Editing an antibody Fv against TatB

The target is the preprotein translocase subunit TatB from Bacillota, possibly a single domain of it: MVDARGCSCPEPVIMIKKALSSKESRYEMMVDSKNALENVTRFVKGEGYDVVVTEENGEYKLVITK

The starting antibody Fv is: VH: QVQLVQSGAEVKKPGASVKVSCKASGYTFTDYDINWMRQAPGQGLEWMGWIDPDKGTPTYADKFQGRVTFTLDTSISTAYMELSRLRSDDTAVYYCARENTHYGGLDYWGQGTLVTVSS VL: DVVMTQSPLSLPVTLGQPASISCRSSQSSRYSDGNFLLHWYLQKPGQSPQLLIYLASNRASGVPDRFSGSGSGTDFTLKISRVEAEDVGVYYCMQILHLRDTFGQGTKLEIK

Predicted structure:
Amino acid sequence: MVDARGCSCPEPVIMIKKALSSKESRYEMMVDSKNALENVTRFVKGEGYDVVVTEENGEYKLVITK
Amino acid sequence: QVQLVQSGAEVKKPGASVKVSCKASGYTFTDYDINWMRQAPGQGLEWMGWIDPDKGTPTYADKFQGRVTFTLDTSISTAYMELSRLRSDDTAVYYCARENTHYGGLDYWGQGTLVTVSS
Amino acid sequence: DVVMTQSPLSLPVTLGQPASISCRSSQSSRYSDGNFLLHWYLQKPGQSPQLLIYLASNRASGVPDRFSGSGSGTDFTLKISRVEAEDVGVYYCMQILHLRDTFGQGTKLEIK
């Protein structure tokens, strides 16, 4: 699980980019801003992944799959 | 003092392999990815890929997939790049560089290792 | 793969005059908040490359303030307000917007 809560841009995108190097089929990530959510979602979709988002208390959990 | 020191120049025949080392000092080795680049004589920089020294997981540029292997020895803070089935157009200076974790820039570079492939 | 196109490839400049180097990506930035995953490097003659500008506009440590970077989307510019002899070398942009990184072809700056 990639925990990018409390990180400022562009760290969340850098973090998920690095995690994708493992070439697994499923990743989980936490972010705490809409900007981070949008940027990470665009990045992973551009790399061919699907994303499911769950929101709770202003935090976002992303489930990233191929 | 962050420093990356690479192994010395190599001369190889076509079909051989070469292994270049990159010894890091002045920081916690497992905290920063190591990138590898090359530069053929008179040409521009070419990105070859990176390795995560904490997980040991490499990412390779498509051009080098199947011919290059990145490895590590974390006990001596050293990264390695091995290129196999060498051709004359693999003649280049090979660089390692450390990647900053916050913005992804290559903030410290090794001195370069000239690999010459000649028949 | 993202292609980074630099212009010009050769830049002769009179000492003390400004210089401008362009870098254009084949795909737009995926970043909406103004941060751009593009860096500039300088390789002086006989040296390893060095980080010059990160995230399009931030000077790396020790880089003089005559260097500035700007740009958004697909178009990025490196400017030198007054070229000095020590600025000679090859300038590279590098995108890290995608899983695989790419360099521009380089711009050779020389004093004419």

Binder residues carry H: for the heavy chain or L: for the light chain, and target residues have no prefix. Numbering runs sequentially along each chain, not by an antibody scheme.

The site is mostly helical. It offers nonpolar surface at P10, V13, I14, L20 and F43, positive charges at K17, K18 and R42, negative charges at E11 and E47, and polar groups at S21 and N39. Loops contribute C9 and K23.

All structures and binding changes here are computed predictions, not observations. Each mutant is made from the best design so far, called the baseline, and compared with it.

1. Do H:W50->H and L:L55->V make this Fv a weaker binder? Yes, weaker in the prediction, so neither is kept. In CDR-H2, H:W50 lies against K17, K18 and S21, whereas histidine holds no lasting contact. In CDR-L2, the shorter valine only grazes P10, where leucine rests against it. Both edits remove packing, so either could be responsible.

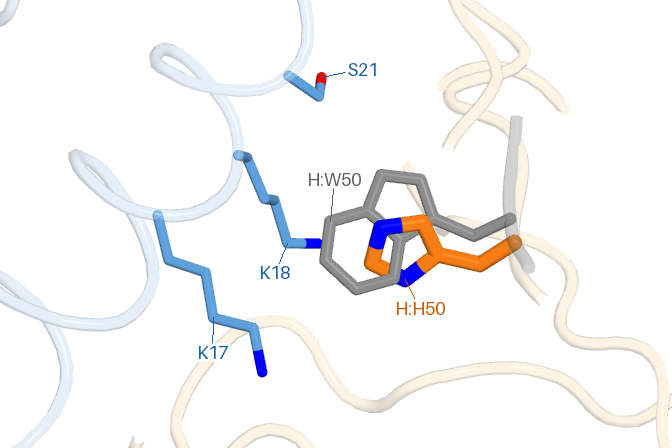
H:W50->H beside K17, K18 and S21, with the old side chain gray, the new one orange and target residues blue. Here and below, any dashes link polar atoms that lie close in one sampled model; the text counts only contacts that most of the models share.

2. Does the mutant with H:N100->T and H:Y103->H weaken or strengthen the association? It is predicted to weaken it, and the baseline stands. These CDR-H3 positions hardly meet the target before or after: H:100 has no stable contact and H:103 just brushes I14. Nearby H:H102 loses its packing against E11, which suggests an indirect effect through the loop.

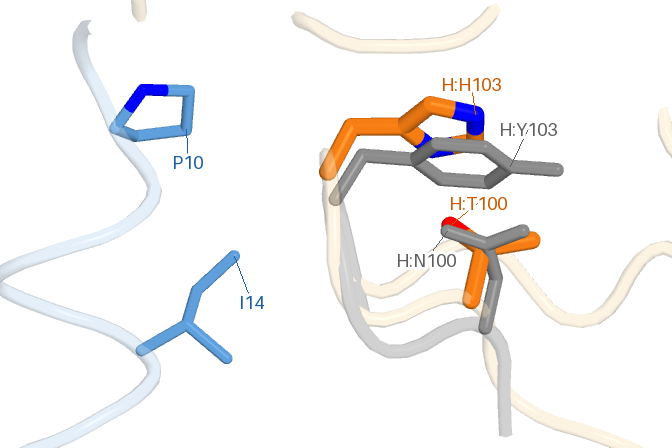
H:Y103->H and H:N100->T, shown with P10 and I14.

3. Is H:T59->H favourable or unfavourable for binding? Neither; it looks neutral in the model and is not kept. This CDR-H2 position goes from grazing S21 to resting on it. L:Y31 gains a backbone hydrogen bond to R42, and L:L97 meets F43. However, H:D33, H:W50 and H:T57 lose packing against K18, K17 and S22 respectively, so gains and losses may cancel.

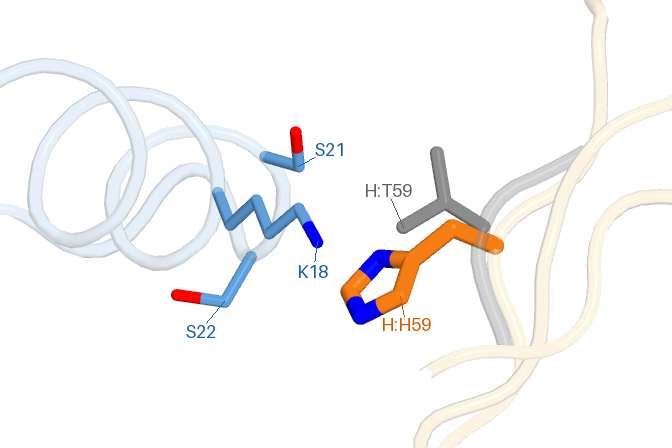
H:T59->H near K18, S21 and S22, with the old binder laid onto the new pose.

4. Is H:H102->Y worth making? Probably not; binding is predicted to fall, and the edit is dropped. The CDR-H3 histidine both packs against E11 and hydrogen-bonds to it. Tyrosine keeps only the packing, and H:T57 also loses S22. The likely lesson is that E11 needs a well-placed polar partner.

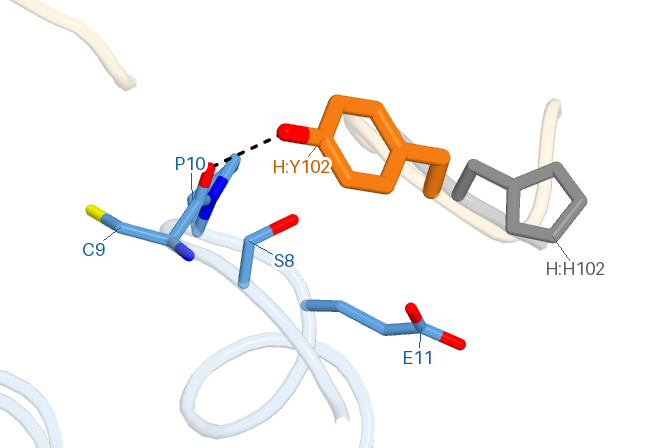
H:H102->Y beside S8, C9, P10 and E11.

5. Is the L:D101->T mutant worth pursuing? No, it is predicted to bind far worse, so aspartate stays. In CDR-L3, L:D101 forms a salt bridge with K17, which neutral threonine cannot replace. The backbone hydrogen bonds from L:I96 and L:H98 to K17 also vanish, as does H:H102 packing against E11. The aspartate seems to hold the lysine in place for its other partners.

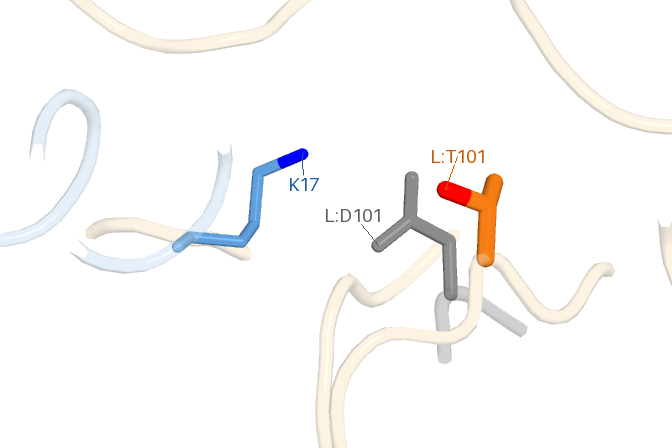
L:D101->T, shown with K17.

6. Does L:D33->E make this Fv a weaker binder? No, a stronger one by prediction, and the mutant becomes the baseline. The CDR-L1 aspartate lies against C9, yet glutamate has no lasting target contact. Elsewhere, H:T59 gains a hydrogen bond to S21 and L:L97 settles against F43. Against that, L:R30 approaches the like-charged R42, H:T57 and H:H102 lose packing, and L:H98 loses its backbone bond to K17. A shift in pose may help, but these mixed changes do not clearly explain the gain.

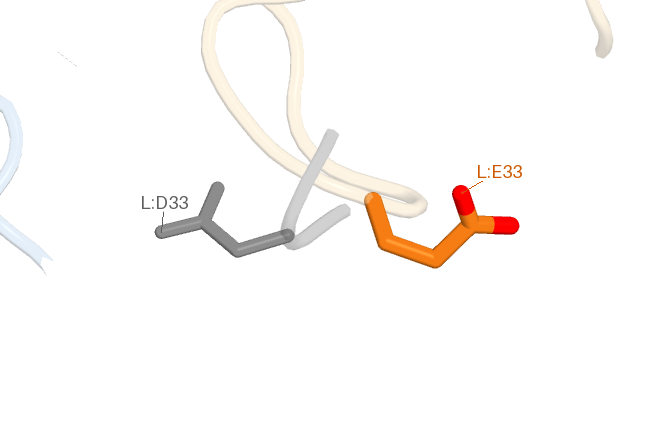
L:D33->E, with the old binder laid onto the new pose and no target residue close enough to draw.

7. Does L:D101->Y weaken or strengthen the association? It weakens it greatly in the model and is discarded. Tyrosine trades the salt bridge to K17 for a hydrogen bond. L:I96 loses its backbone bond to K17, L:L97 leaves F43, and H:W50 shifts from K18 to S21. Even a new bridge from H:E99 to K17 does not compensate, suggesting that a compact negative charge belongs at L:101 itself.

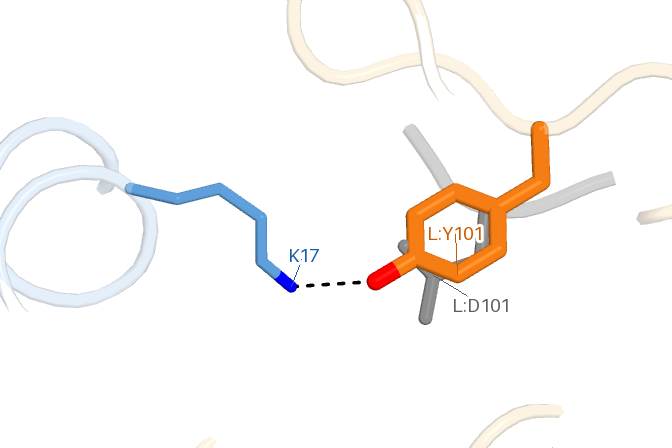
L:D101->Y, shown with K17.

8. Are H:H102->K and L:N35->G together favourable or unfavourable? Favourable for predicted binding, and both join the baseline. Lysine turns the hydrogen bond to E11 into a salt bridge, while L:35 in CDR-L1 has no stable contact in either form. L:Y31 also gains packing against C9 and V13, and L:H98 hydrogen-bonds to E47. Charge pairing is a plausible cause, but glycine may help CDR-L1 settle, so neither edit can take sole credit.

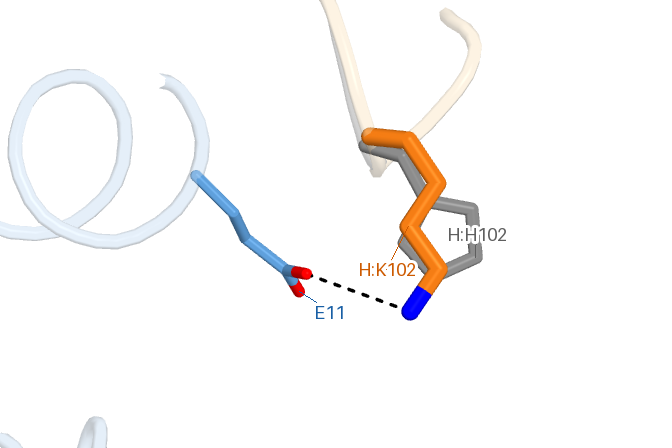
H:H102->K beside E11.

9. Are L:F36->Y and L:I96->V worth making? Not for binding; no change is expected, and neither is kept. The added hydroxyl at L:36 in CDR-L1 finds no target partner. In CDR-L3, L:96 bonds to K17 through its backbone, which valine does too.

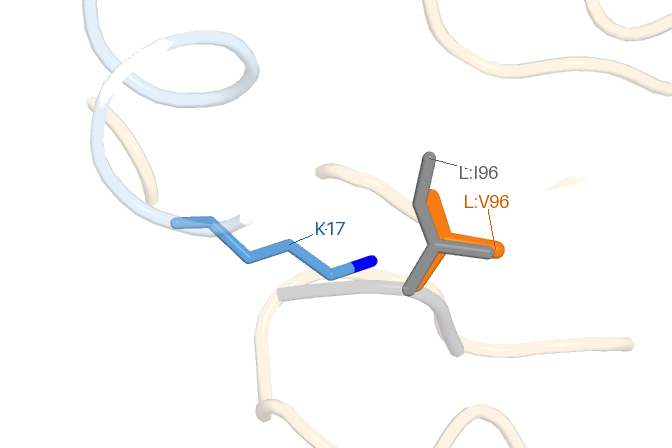
L:I96->V, shown with K17.

10. Is L:I96->V alone worth pursuing? Not for binding, which is predicted to stay about the same, so the baseline holds. The backbone bond to K17 again survives, and the extra carbon of isoleucine appears to add little.

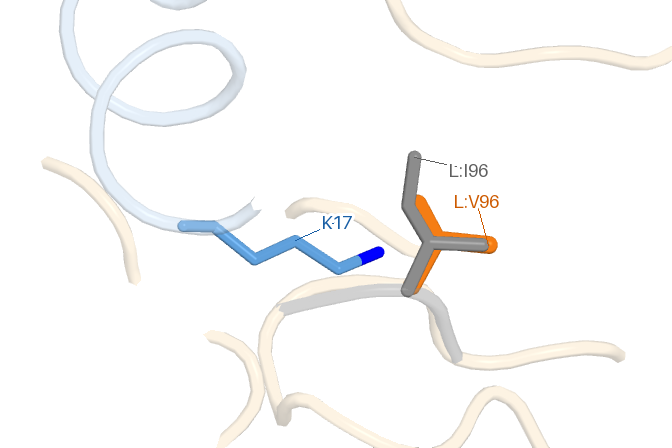
L:I96->V beside K17.

11. Do L:S32->G and L:I96->V make this Fv a weaker binder? No, modelled binding is essentially unchanged, and neither is adopted. In this baseline, L:S32 of CDR-L1 only skims N39 and R42, as does glycine. Valine keeps the backbone bond to K17, and the bond from L:H98 to E47 disappears without evident cost.

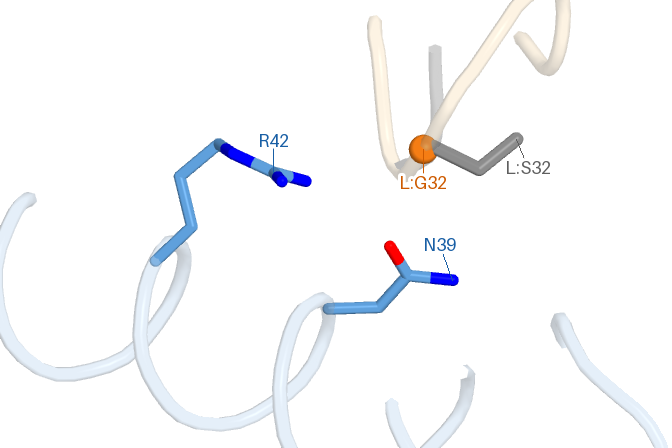
L:S32->G near N39 and R42.

12. Does the mutant with H:K102->L and L:L37->F weaken or strengthen the association? It is predicted to weaken it and is set aside. Leucine at H:102 gives up the E11 salt bridge and merely brushes P10, E11 and I14. In CDR-L1, phenylalanine keeps the contacts with P10 and I14 and adds V13, but L:Y31 loses V13. L:R30 gains packing against R42, and L:R100 moves away from the like-charged K23. The lost bridge probably outweighs these gains, though neither edit is tested alone.

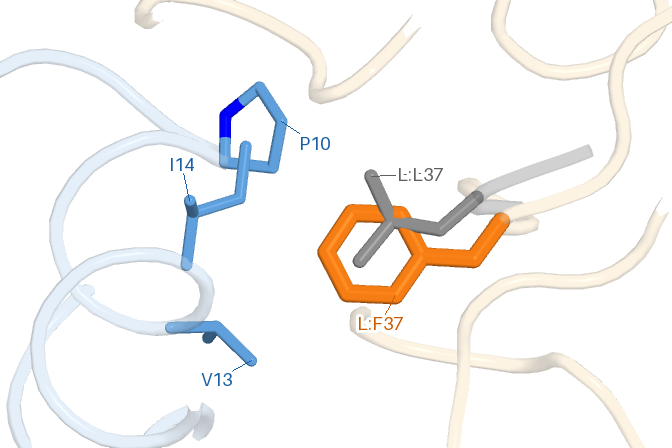
L:L37->F beside P10, V13 and I14.

13. Is H:T101->S favourable or unfavourable for binding? Neither; the prediction is neutral, and threonine stays. This CDR-H3 residue only grazes E11, and serine grazes E11 and I14, so the lost methyl group seems to do little at the interface.

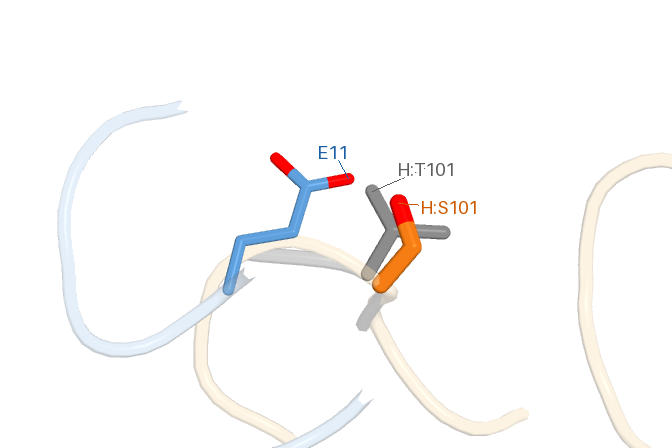
H:T101->S, shown with E11.

14. Is it worth combining H:T101->S with L:I96->V? Not for binding; no change is expected, and the baseline remains. Each behaves as it does alone, with serine skimming E11 and I14 and valine retaining the backbone bond to K17. L:H98 again loses its bond to E47.

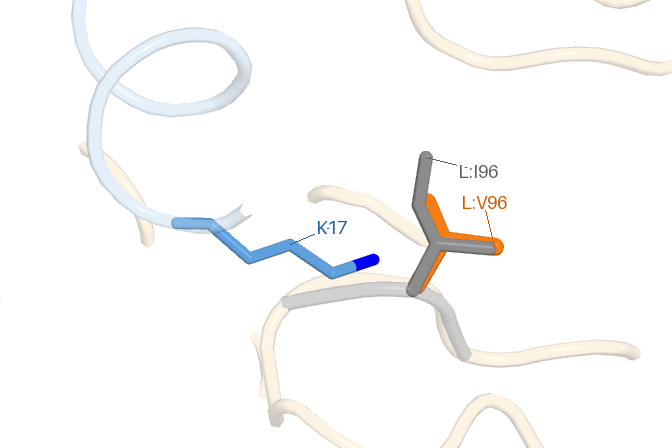
L:I96->V near K17.

15. Is the H:D31->S mutant worth pursuing? Not for binding; it is computed to be about the same and is not kept. Neither side chain at this CDR-H1 position holds a target contact, so the charge appears dispensable. The bond from L:H98 to E47 drops out here too.

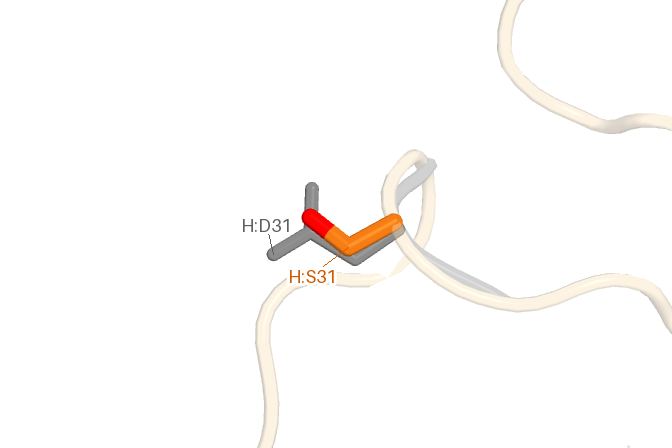
H:D31->S, with no target residue close enough to draw.

16. Do L:L97->Q and L:L99->A make this Fv a weaker binder? Yes, weaker by prediction, so both CDR-L3 leucines stay. Glutamine still lies against F43, though it is a more polar partner for that ring. Alanine scarcely reaches K17, where leucine packs against it. H:T59 also loses packing with S21, and L:Y31 with C9. Reduced nonpolar contact is a likely cause, but the edits cannot be separated.

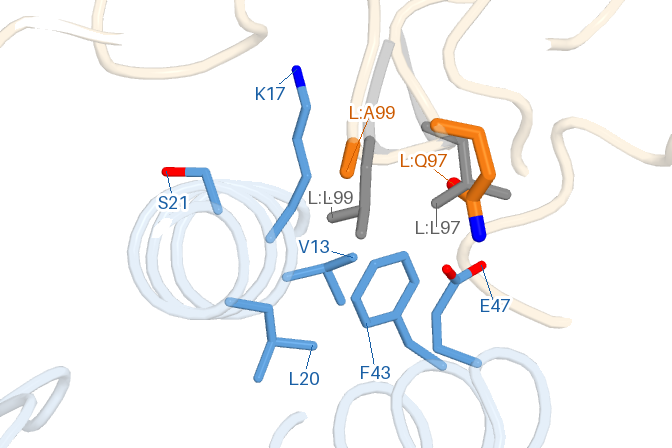
L:L97->Q and L:L99->A among V13, K17, L20, S21, F43 and E47.

The best design is mutant 8, which carries L:D33->E, H:H102->K and L:N35->G. It is predicted to bind far better than the start, with a confidently modelled interface.

Its sequence is: VH: QVQLVQSGAEVKKPGASVKVSCKASGYTFTDYDINWMRQAPGQGLEWMGWIDPDKGTPTYADKFQGRVTFTLDTSISTAYMELSRLRSDDTAVYYCARENTKYGGLDYWGQGTLVTVSS VL: DVVMTQSPLSLPVTLGQPASISCRSSQSSRYSEGGFLLHWYLQKPGQSPQLLIYLASNRASGVPDRFSGSGSGTDFTLKISRVEAEDVGVYYCMQILHLRDTFGQGTKLEIK

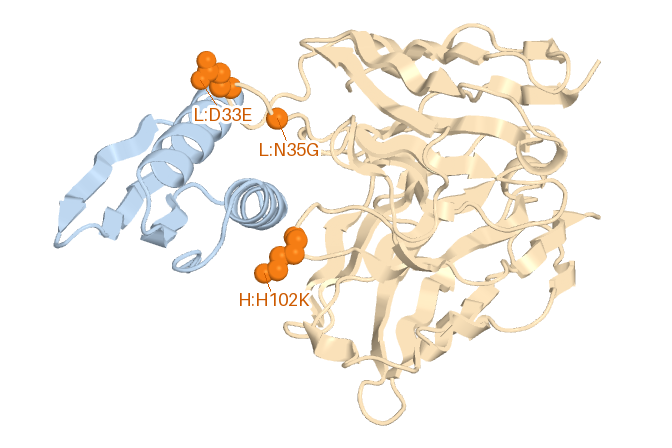
The whole final complex, with the target pale blue, the binder pale orange and side chains that differ from the start as orange spheres.

Against this target, the predictions favour complementary charges supported by packing. The clearest requirement is aspartate at L:101 for K17, alongside the L:96 backbone, where isoleucine and valine serve equally. E11 appears to prefer a positive or well-placed hydrogen-bonding side chain at H:102, with lysine in the best design. H:D33 and H:E99 pair with K18, although no edit tests them.

Around these charges, the favoured design places large nonpolar or aromatic side chains: H:W50 on K18, L:L55 on P10, L:L37 on P10 and I14, L:Y31 on C9, P10 and V13, L:L97 on F43, and L:L99 on K17. H:T59 adds a hydrogen bond to S21, and glutamate is favoured over aspartate at L:33 despite lacking a direct contact.

The predictions argue most strongly against removing the charge at L:101, and also against leaving E11 without a polar partner. Paired edits further caution against shrinking the packing residues or altering H:N100 and H:Y103 together, while small edits at H:31, H:101, L:32 and L:36 offer no expected gain.